The binder covers a surface made mostly of β-strands, with a little adjoining loop, on a DUF3224 domain-containing protein. It is a nanobody, numbered sequentially along its chain, as is the target. All structures and binding effects here are predictions from computer models, not measurements.

Target: MDTTETITARFEVTGWDPEPLAGLDGDWVGAIVMRKRYTEGLVGESVAHFVSSGTEEGGRGYLAAERVTGALPDGRNGSFTVHHGALQHPDDPSAFGYIVPGTGTGDFAAFRGEARILHDERGPFFVLSLAG

Starting nanobody: QVQLVETGGGLVQAGGSLRLSCVASGGTFRTIDSGWFRQAPGKERDFVAGINIIEFGTYYQDSVKGRFTISRDNAKNTVYLQMNSLKPEDTAVYYCKATVLRRRGGKSPDDVWGRGTLVTVSS

The predicted pose of the binder on its target:
Amino acid sequence: MDTTETITARFEVTGWDPEPLAGLDGDWVGAIVMRKRYTEGLVGESVAHFVSSGTEEGGRGYLAAERVTGALPDGRNGSFTVHHGALQHPDDPSAFGYIVPGTGTGDFAAFRGEARILHDERGPFFVLSLAG
Amino acid sequence: QVQLVETGGGLVQAGGSLRLSCVASGGTFRTIDSGWFRQAPGKERDFVAGINIIEFGTYYQDSVKGRFTISRDNAKNTVYLQMNSLKPEDTAVYYCKATVLRRRGGKSPDDVWGRGTLVTVSS
Repeated sequence: MDTTETITARFEVTGWDPEPLAGLDGDWVGAIVMRKRYTEGLVGESVAHFVSSGTEEGGRGYLAAERVTGALPDGRNGSFTVHHGALQHPDDPSAFGYIVPGTGTGDFAAFRGEARILHDERGPFFVLSLAG
Repeated sequence: QVQLVETGGGLVQAGGSLRLSCVASGGTFRTIDSGWFRQAPGKERDFVAGINIIEFGTYYQDSVKGRFTISRDNAKNTVYLQMNSLKPEDTAVYYCKATVLRRRGGKSPDDVWGRGTLVTVSS
């Protein structure tokens, strides 16, 4: 039975540290470690590893692996991994994200489904659409 | 200190277009997201459009969807608001906002606001 639960998790970026990539020319690709604090809907934190490419003329893209640890208002707690990415291009501004099945711990052990980053007047947030 | 300067406001007839610019400068910082807000006389400051710089999301108040476009030029550290099909109700002071993370300074992001630029749309 496909049952969808939706979790909206607001976050703030609290750290951004460049990392060198071994064996690569850093001019076409770069990496950072980003830290987030989750403040509403899920309270916790994450560390995200970004790999990004692009030019000012040709557009930009990123891929990220993000480990979220926290608690929901109903008391469930644990951790899980999200893969997500996006393109910033005039003709193809696409985005994707998903919870990596099997990476959850604690009450999040069965977490899987879609994960998307949205933004409104209050800032960024994840929308997690959990598959049943 | 991070400063935001808006330009591009002015007087325009209904149906016309304007492009607002917001240039961020000063100090060492990373921009997390940016946005535009507006305040008409006697009203609260309202959200218009936002852009997440790192994860590339763009978002709009319903009343401006399809007419306004937010974008960013990373090389110029500039955020734009292209306003098309302008209506008299779009008349307001438009403020640029950026949410930034200072290197070494804090664990929470800071919001920085510009001084605003007046947009007047006449009949």

Each trial mutates the running best, initially the starting nanobody, and is compared with it.

## Trial 1

What does Phe56→Gln + Gly106→Arg do?

Result: Predicted affinity is lower, with no reliable pose. In CDR2, Phe56 lies against target Arg60, Gly61, Tyr62, Ala86, Leu87 and Gln88, while CDR3's Gly106 only grazes target Thr14. Losing the well-packed ring is a plausible cause, but the mutations are not separated.

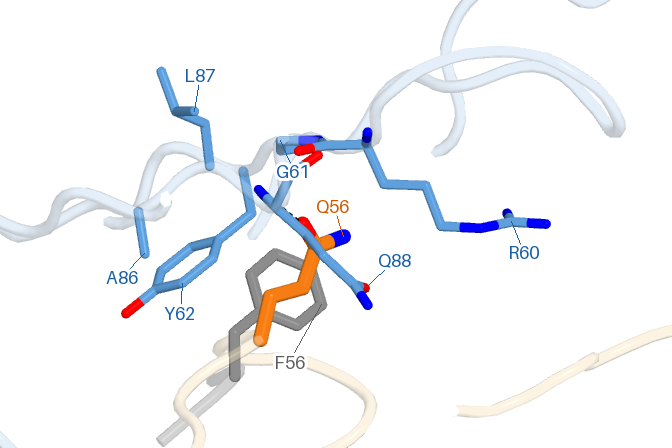
Phe56→Gln near target Arg60, Tyr62 and Leu87, with the old side chain gray, the new one orange and target residues blue. The close-ups each come from a single predicted structure, whose polar contacts are dashed; the description keeps to bonds found in a majority of the models.

## Trial 2

How does Tyr59→Ala in CDR2 fare?

Result: It comes out ahead in the prediction and is kept. Tyrosine hydrogen-bonds to the backbone of target Ile117 and touches Leu118 and His119; alanine rests against His119 and Asp120. A small side chain may allow a fit worth more than the hydrogen bond.

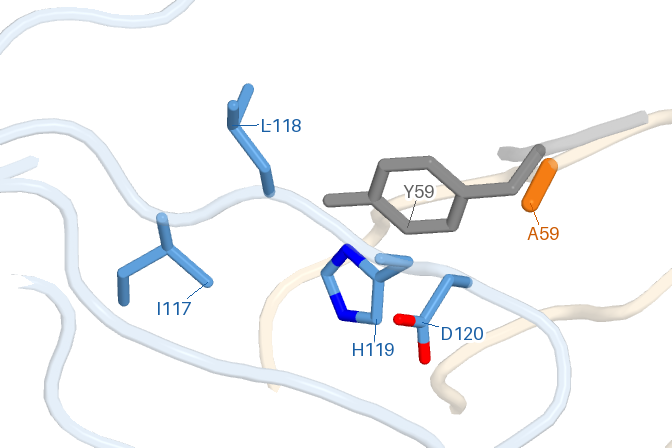
Tyr59→Ala beside target Ile117, Leu118, His119 and Asp120.

## Trial 3

What follows from Asn52→His + Phe56→His, both in CDR2?

Result: The pair scores below the running best. His52 retains asparagine's contact with target His119 and adds Pro124, but His56 keeps only Tyr62 and Ala86 of phenylalanine's partners. Framework Asn74 also loses its hydrogen bond to target Glu56. The smaller, more polar ring at 56 may be responsible, though it is not tested alone.

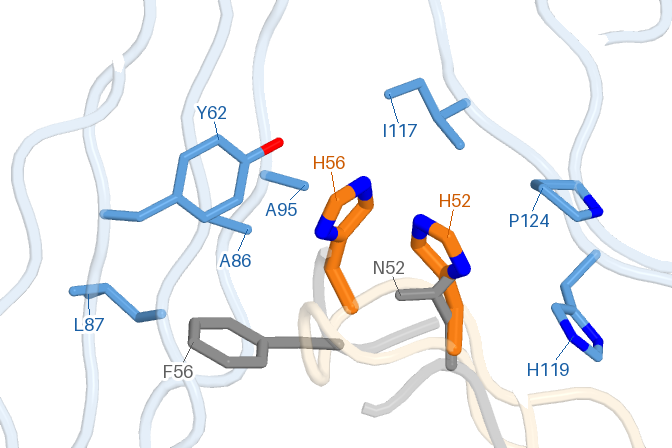
Asn52→His + Phe56→His with target Tyr62, Ala86, His119 and Pro124.

## Trial 4

What happens with Ile54→His in CDR2?

Result: Predicted affinity is essentially unchanged, and isoleucine stays. Both residues contact target Trp16 and Met34. Histidine gives up target Phe50 but hydrogen-bonds to Trp16, perhaps an even trade.

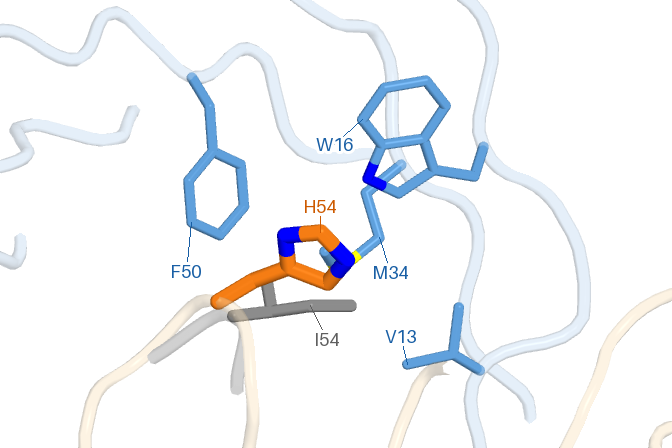
Ile54→His among target Trp16, Met34 and Phe50.

## Trial 5

Where does Ile32→Pro + Ala59→Tyr land?

Result: It falls far behind in the prediction, without a dependable pose. Proline replaces a CDR1 side chain resting on target Val13, and tyrosine reverses the gain of Trial 2. Both could contribute.

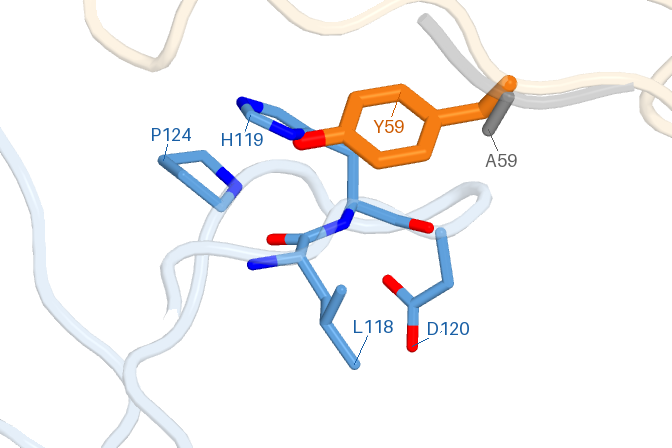
Ala59→Tyr near target His119 and Asp120, with the variant laid onto the earlier design's pose.

## Trial 6

What is the effect of Glu55→Asp + Lys107→Arg?

Result: The variant is predicted to bind more tightly, and both mutations carry forward. CDR2's Glu55 forms a salt bridge with target Lys36 and touches Phe50, Tyr62 and Ile117, but sits near the like-charged Glu66. The shorter aspartate keeps Tyr62, hydrogen-bonds to target His119 and avoids that repulsion, which may outweigh the lost bridge. CDR3 position 107 merely brushes target Thr14 either way, but neither mutation can be credited alone.

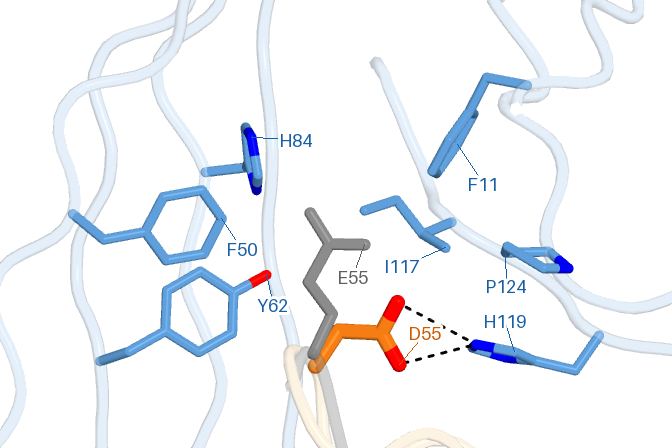
Glu55→Asp near target Phe50, Tyr62, Ile117 and His119.

## Trial 7

How does Ala59→Lys compare?

Result: The calculation strongly disfavors it and finds no convincing pose. Target Asp120 and Glu121 might seem to invite a positive charge, but lysine, like tyrosine, may be too large where alanine fits.

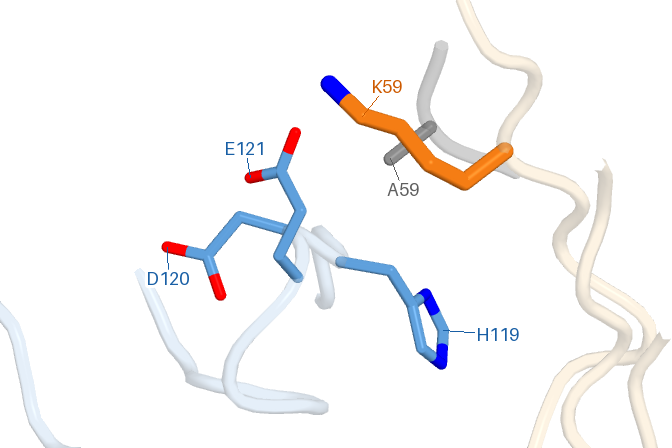
Ala59→Lys beside target His119, Asp120 and Glu121.

## Trial 8

What does Leu101→Tyr do in CDR3?

Result: It is predicted to bind more weakly. Leucine lies over target Thr14 and Gly15, whereas tyrosine shifts to Gly15 and Trp16, and binder Pro109 loses target Glu12. The larger ring may displace the loop.

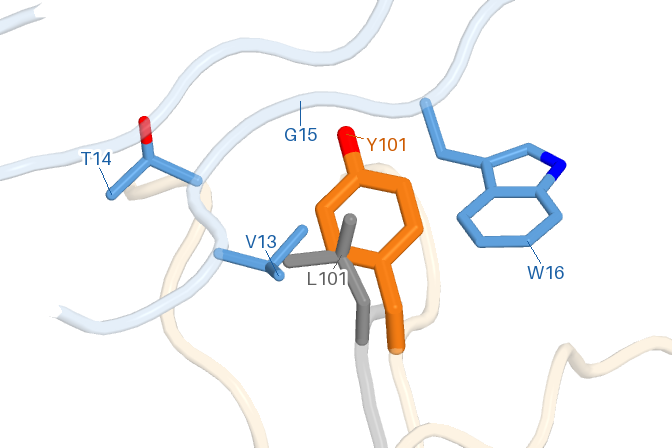
Leu101→Tyr over target Thr14, Gly15 and Trp16.

## Trial 9

What comes of Thr31→Ala in CDR1?

Result: Predicted affinity is much lower. Neither residue touches the target consistently, so contacts offer no explanation. Threonine may help shape the loop.

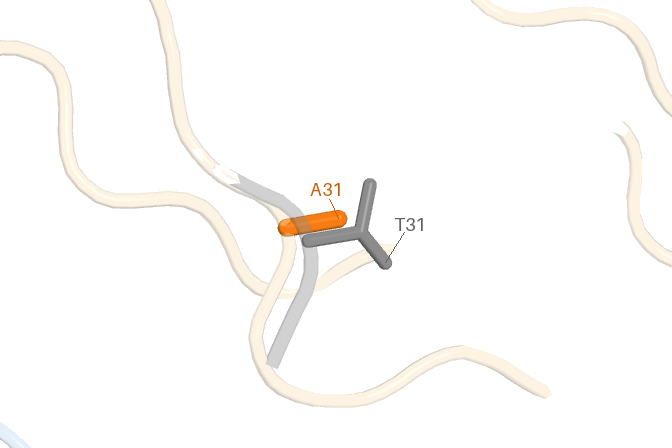
Thr31→Ala, with no target residue close enough to draw.

## Trial 10

How does Asp55→Ile fare?

Result: It scores far below the running best, and its pose is uncertain. Isoleucine cannot reproduce aspartate's hydrogen bond to target His119, and its branched shape may fit poorly beside Tyr62.

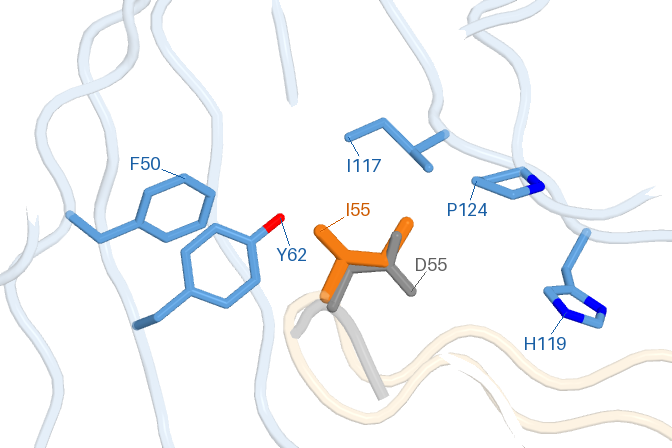
Asp55→Ile near target Phe50, Tyr62 and His119.

## Trial 11

What happens with Gly57→Ala in CDR2?

Result: The variant is predicted to bind much more weakly, and no trustworthy pose emerges. Glycine only skims target His119. An added methyl group may crowd that spot, or the loop may need backbone angles that suit glycine.

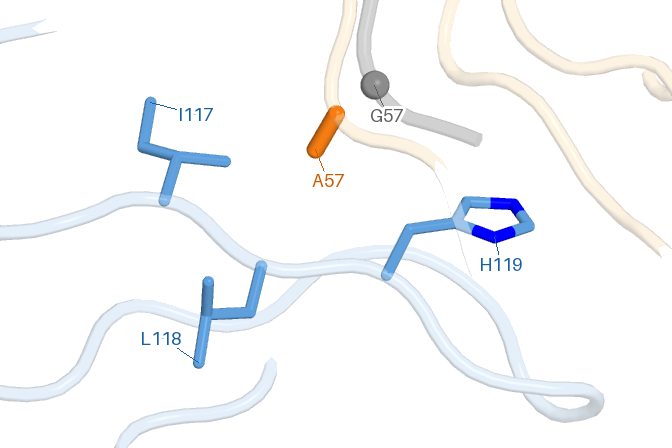
Gly57→Ala beside target Ile117, Leu118 and His119.

## Trial 12

What is the effect of Ser108→Ala in CDR3?

Result: The two score about level, and serine stays. Its hydrogen bond to target Arg37 disappears, and alanine makes no lasting contact. That bond apparently adds little, perhaps because water can replace it.

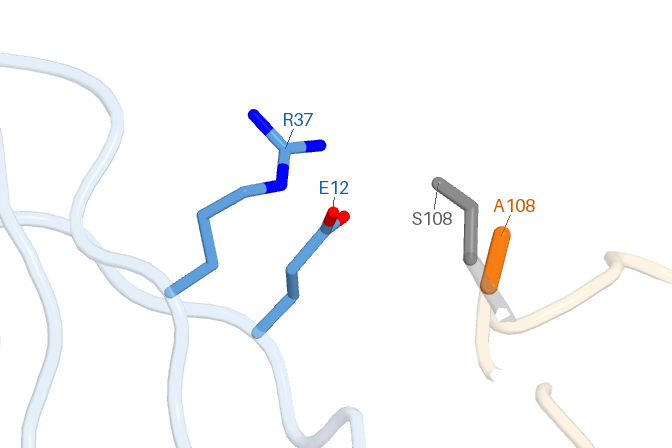
Ser108→Ala near target Glu12 and Arg37.

## Trial 13

What does Ile32→Pro do alone?

Result: It is heavily disfavored by the calculation. Isoleucine now rests on target Val13 and Trp16, while proline holds neither. Lost hydrophobic packing or a distorted CDR1 could explain this, and may also account for much of Trial 5.

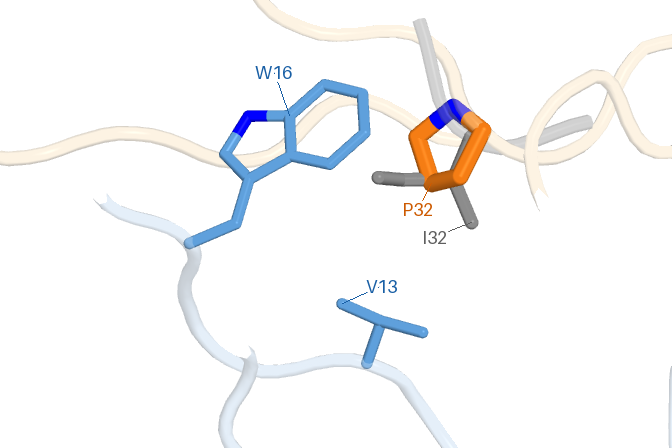
Ile32→Pro next to target Val13 and Trp16.

## Trial 14

How does Ile54→Pro compare?

Result: Predicted affinity is higher, and this becomes the running best. Proline keeps target Trp16 and Met34 but leaves Phe50. Binder Arg107 gains a salt bridge with target Asp17, and Leu101 reaches target Val13. Histidine at 54 also brings that Val13 contact without improvement, so the bridge or a stiffer CDR2 is the likelier explanation.

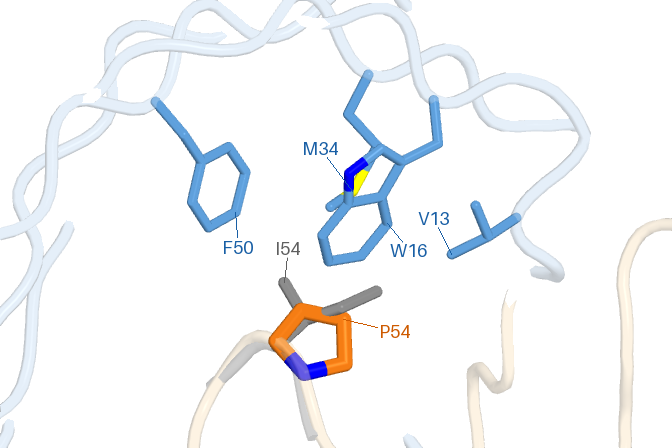
Ile54→Pro among target Trp16, Met34 and Phe50.

## Trial 15

What follows from Thr58→Ile in CDR2?

Result: Predicted affinity stays about the same, and threonine remains. It scarcely reaches target His119, and isoleucine has no consistent partner, suggesting that this side chain matters little to the interface.

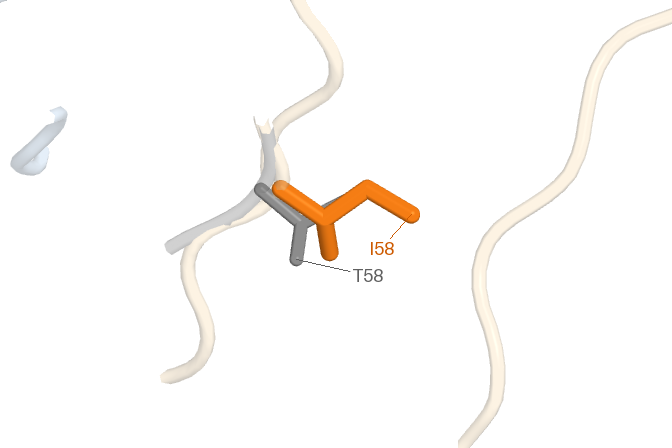
Thr58→Ile, with no target residue within drawing range.

## Trial 16

Where does Arg30→Gly in CDR1 land?

Result: It comes out well behind in the prediction, with no reliable pose. Arginine lies against target Trp16, whose aromatic face suits a long, cationic side chain. Glycine removes that contact and may loosen the loop.

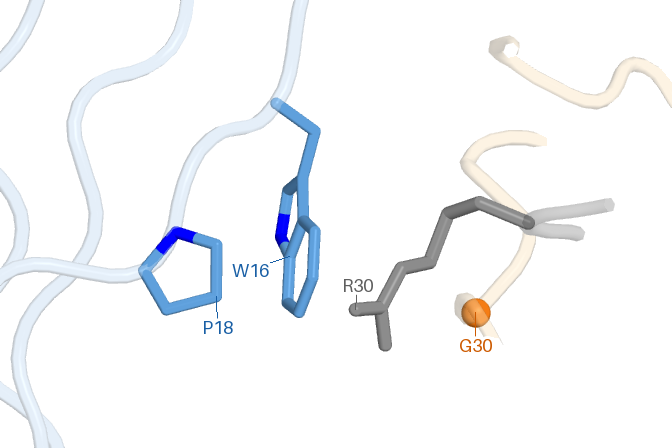
Arg30→Gly beside target Trp16 and Pro18.

## Trial 17

What does Leu101→Ala do?

Result: Predicted affinity is far lower. Leucine covers target Val13, Thr14 and Gly15, while alanine only grazes Trp16. Binder Asp55 also loses its packing against target His119, hinting at a wider shift. With tyrosine also behind, a medium-sized hydrophobic residue seems to fit best.

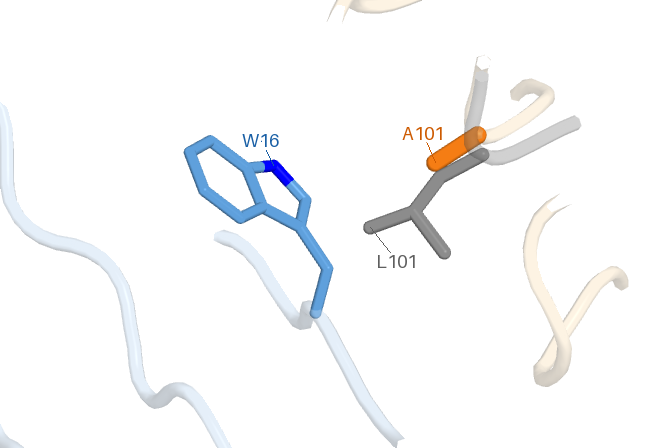
Leu101→Ala near target Trp16, with the old binder laid onto the new pose.

## What this target wants

The best design, from Trial 14, carries Ile54→Pro + Glu55→Asp + Tyr59→Ala + Lys107→Arg. It scores far above the start, with a confidently modelled interface.

Final nanobody: QVQLVETGGGLVQAGGSLRLSCVASGGTFRTIDSGWFRQAPGKERDFVAGINIPDFGTAYQDSVKGRFTISRDNAKNTVYLQMNSLKPEDTAVYYCKATVLRRRGGRSPDDVWGRGTLVTVSS

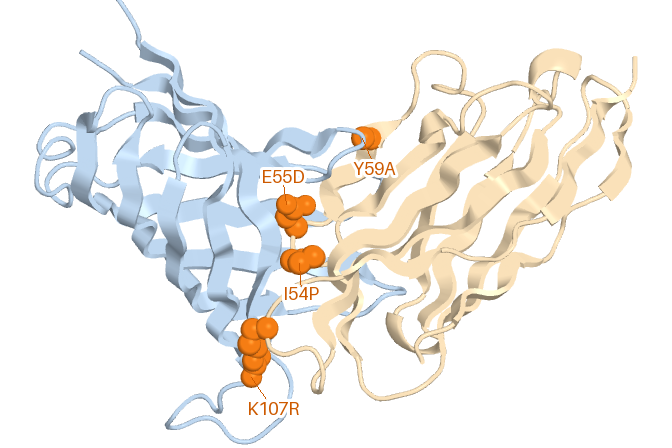
The final complex, with the target pale blue, the binder pale orange and side chains that differ from the start as orange spheres.

The predictions favor covering the target strand from Val13 to Trp16 with binder Ile32, Leu101 and Arg30, supported by Pro54 against Trp16 and Met34. Around target His119, they favor a short hydrogen-bonding side chain at binder position 55, glycine at 57 and alanine at 59. Binder Phe56 packs broadly around target Tyr62, and Arg107 pairs with target Asp17, though neither contribution is isolated.

Binder positions 58 and 108 tolerate the substitutions tried. The predictions argue against bulk at 57 or 59, isoleucine at 55, proline at 32, trimming Arg30 or Thr31, a much larger or smaller residue at 101 and, less certainly, polar replacements for Phe56.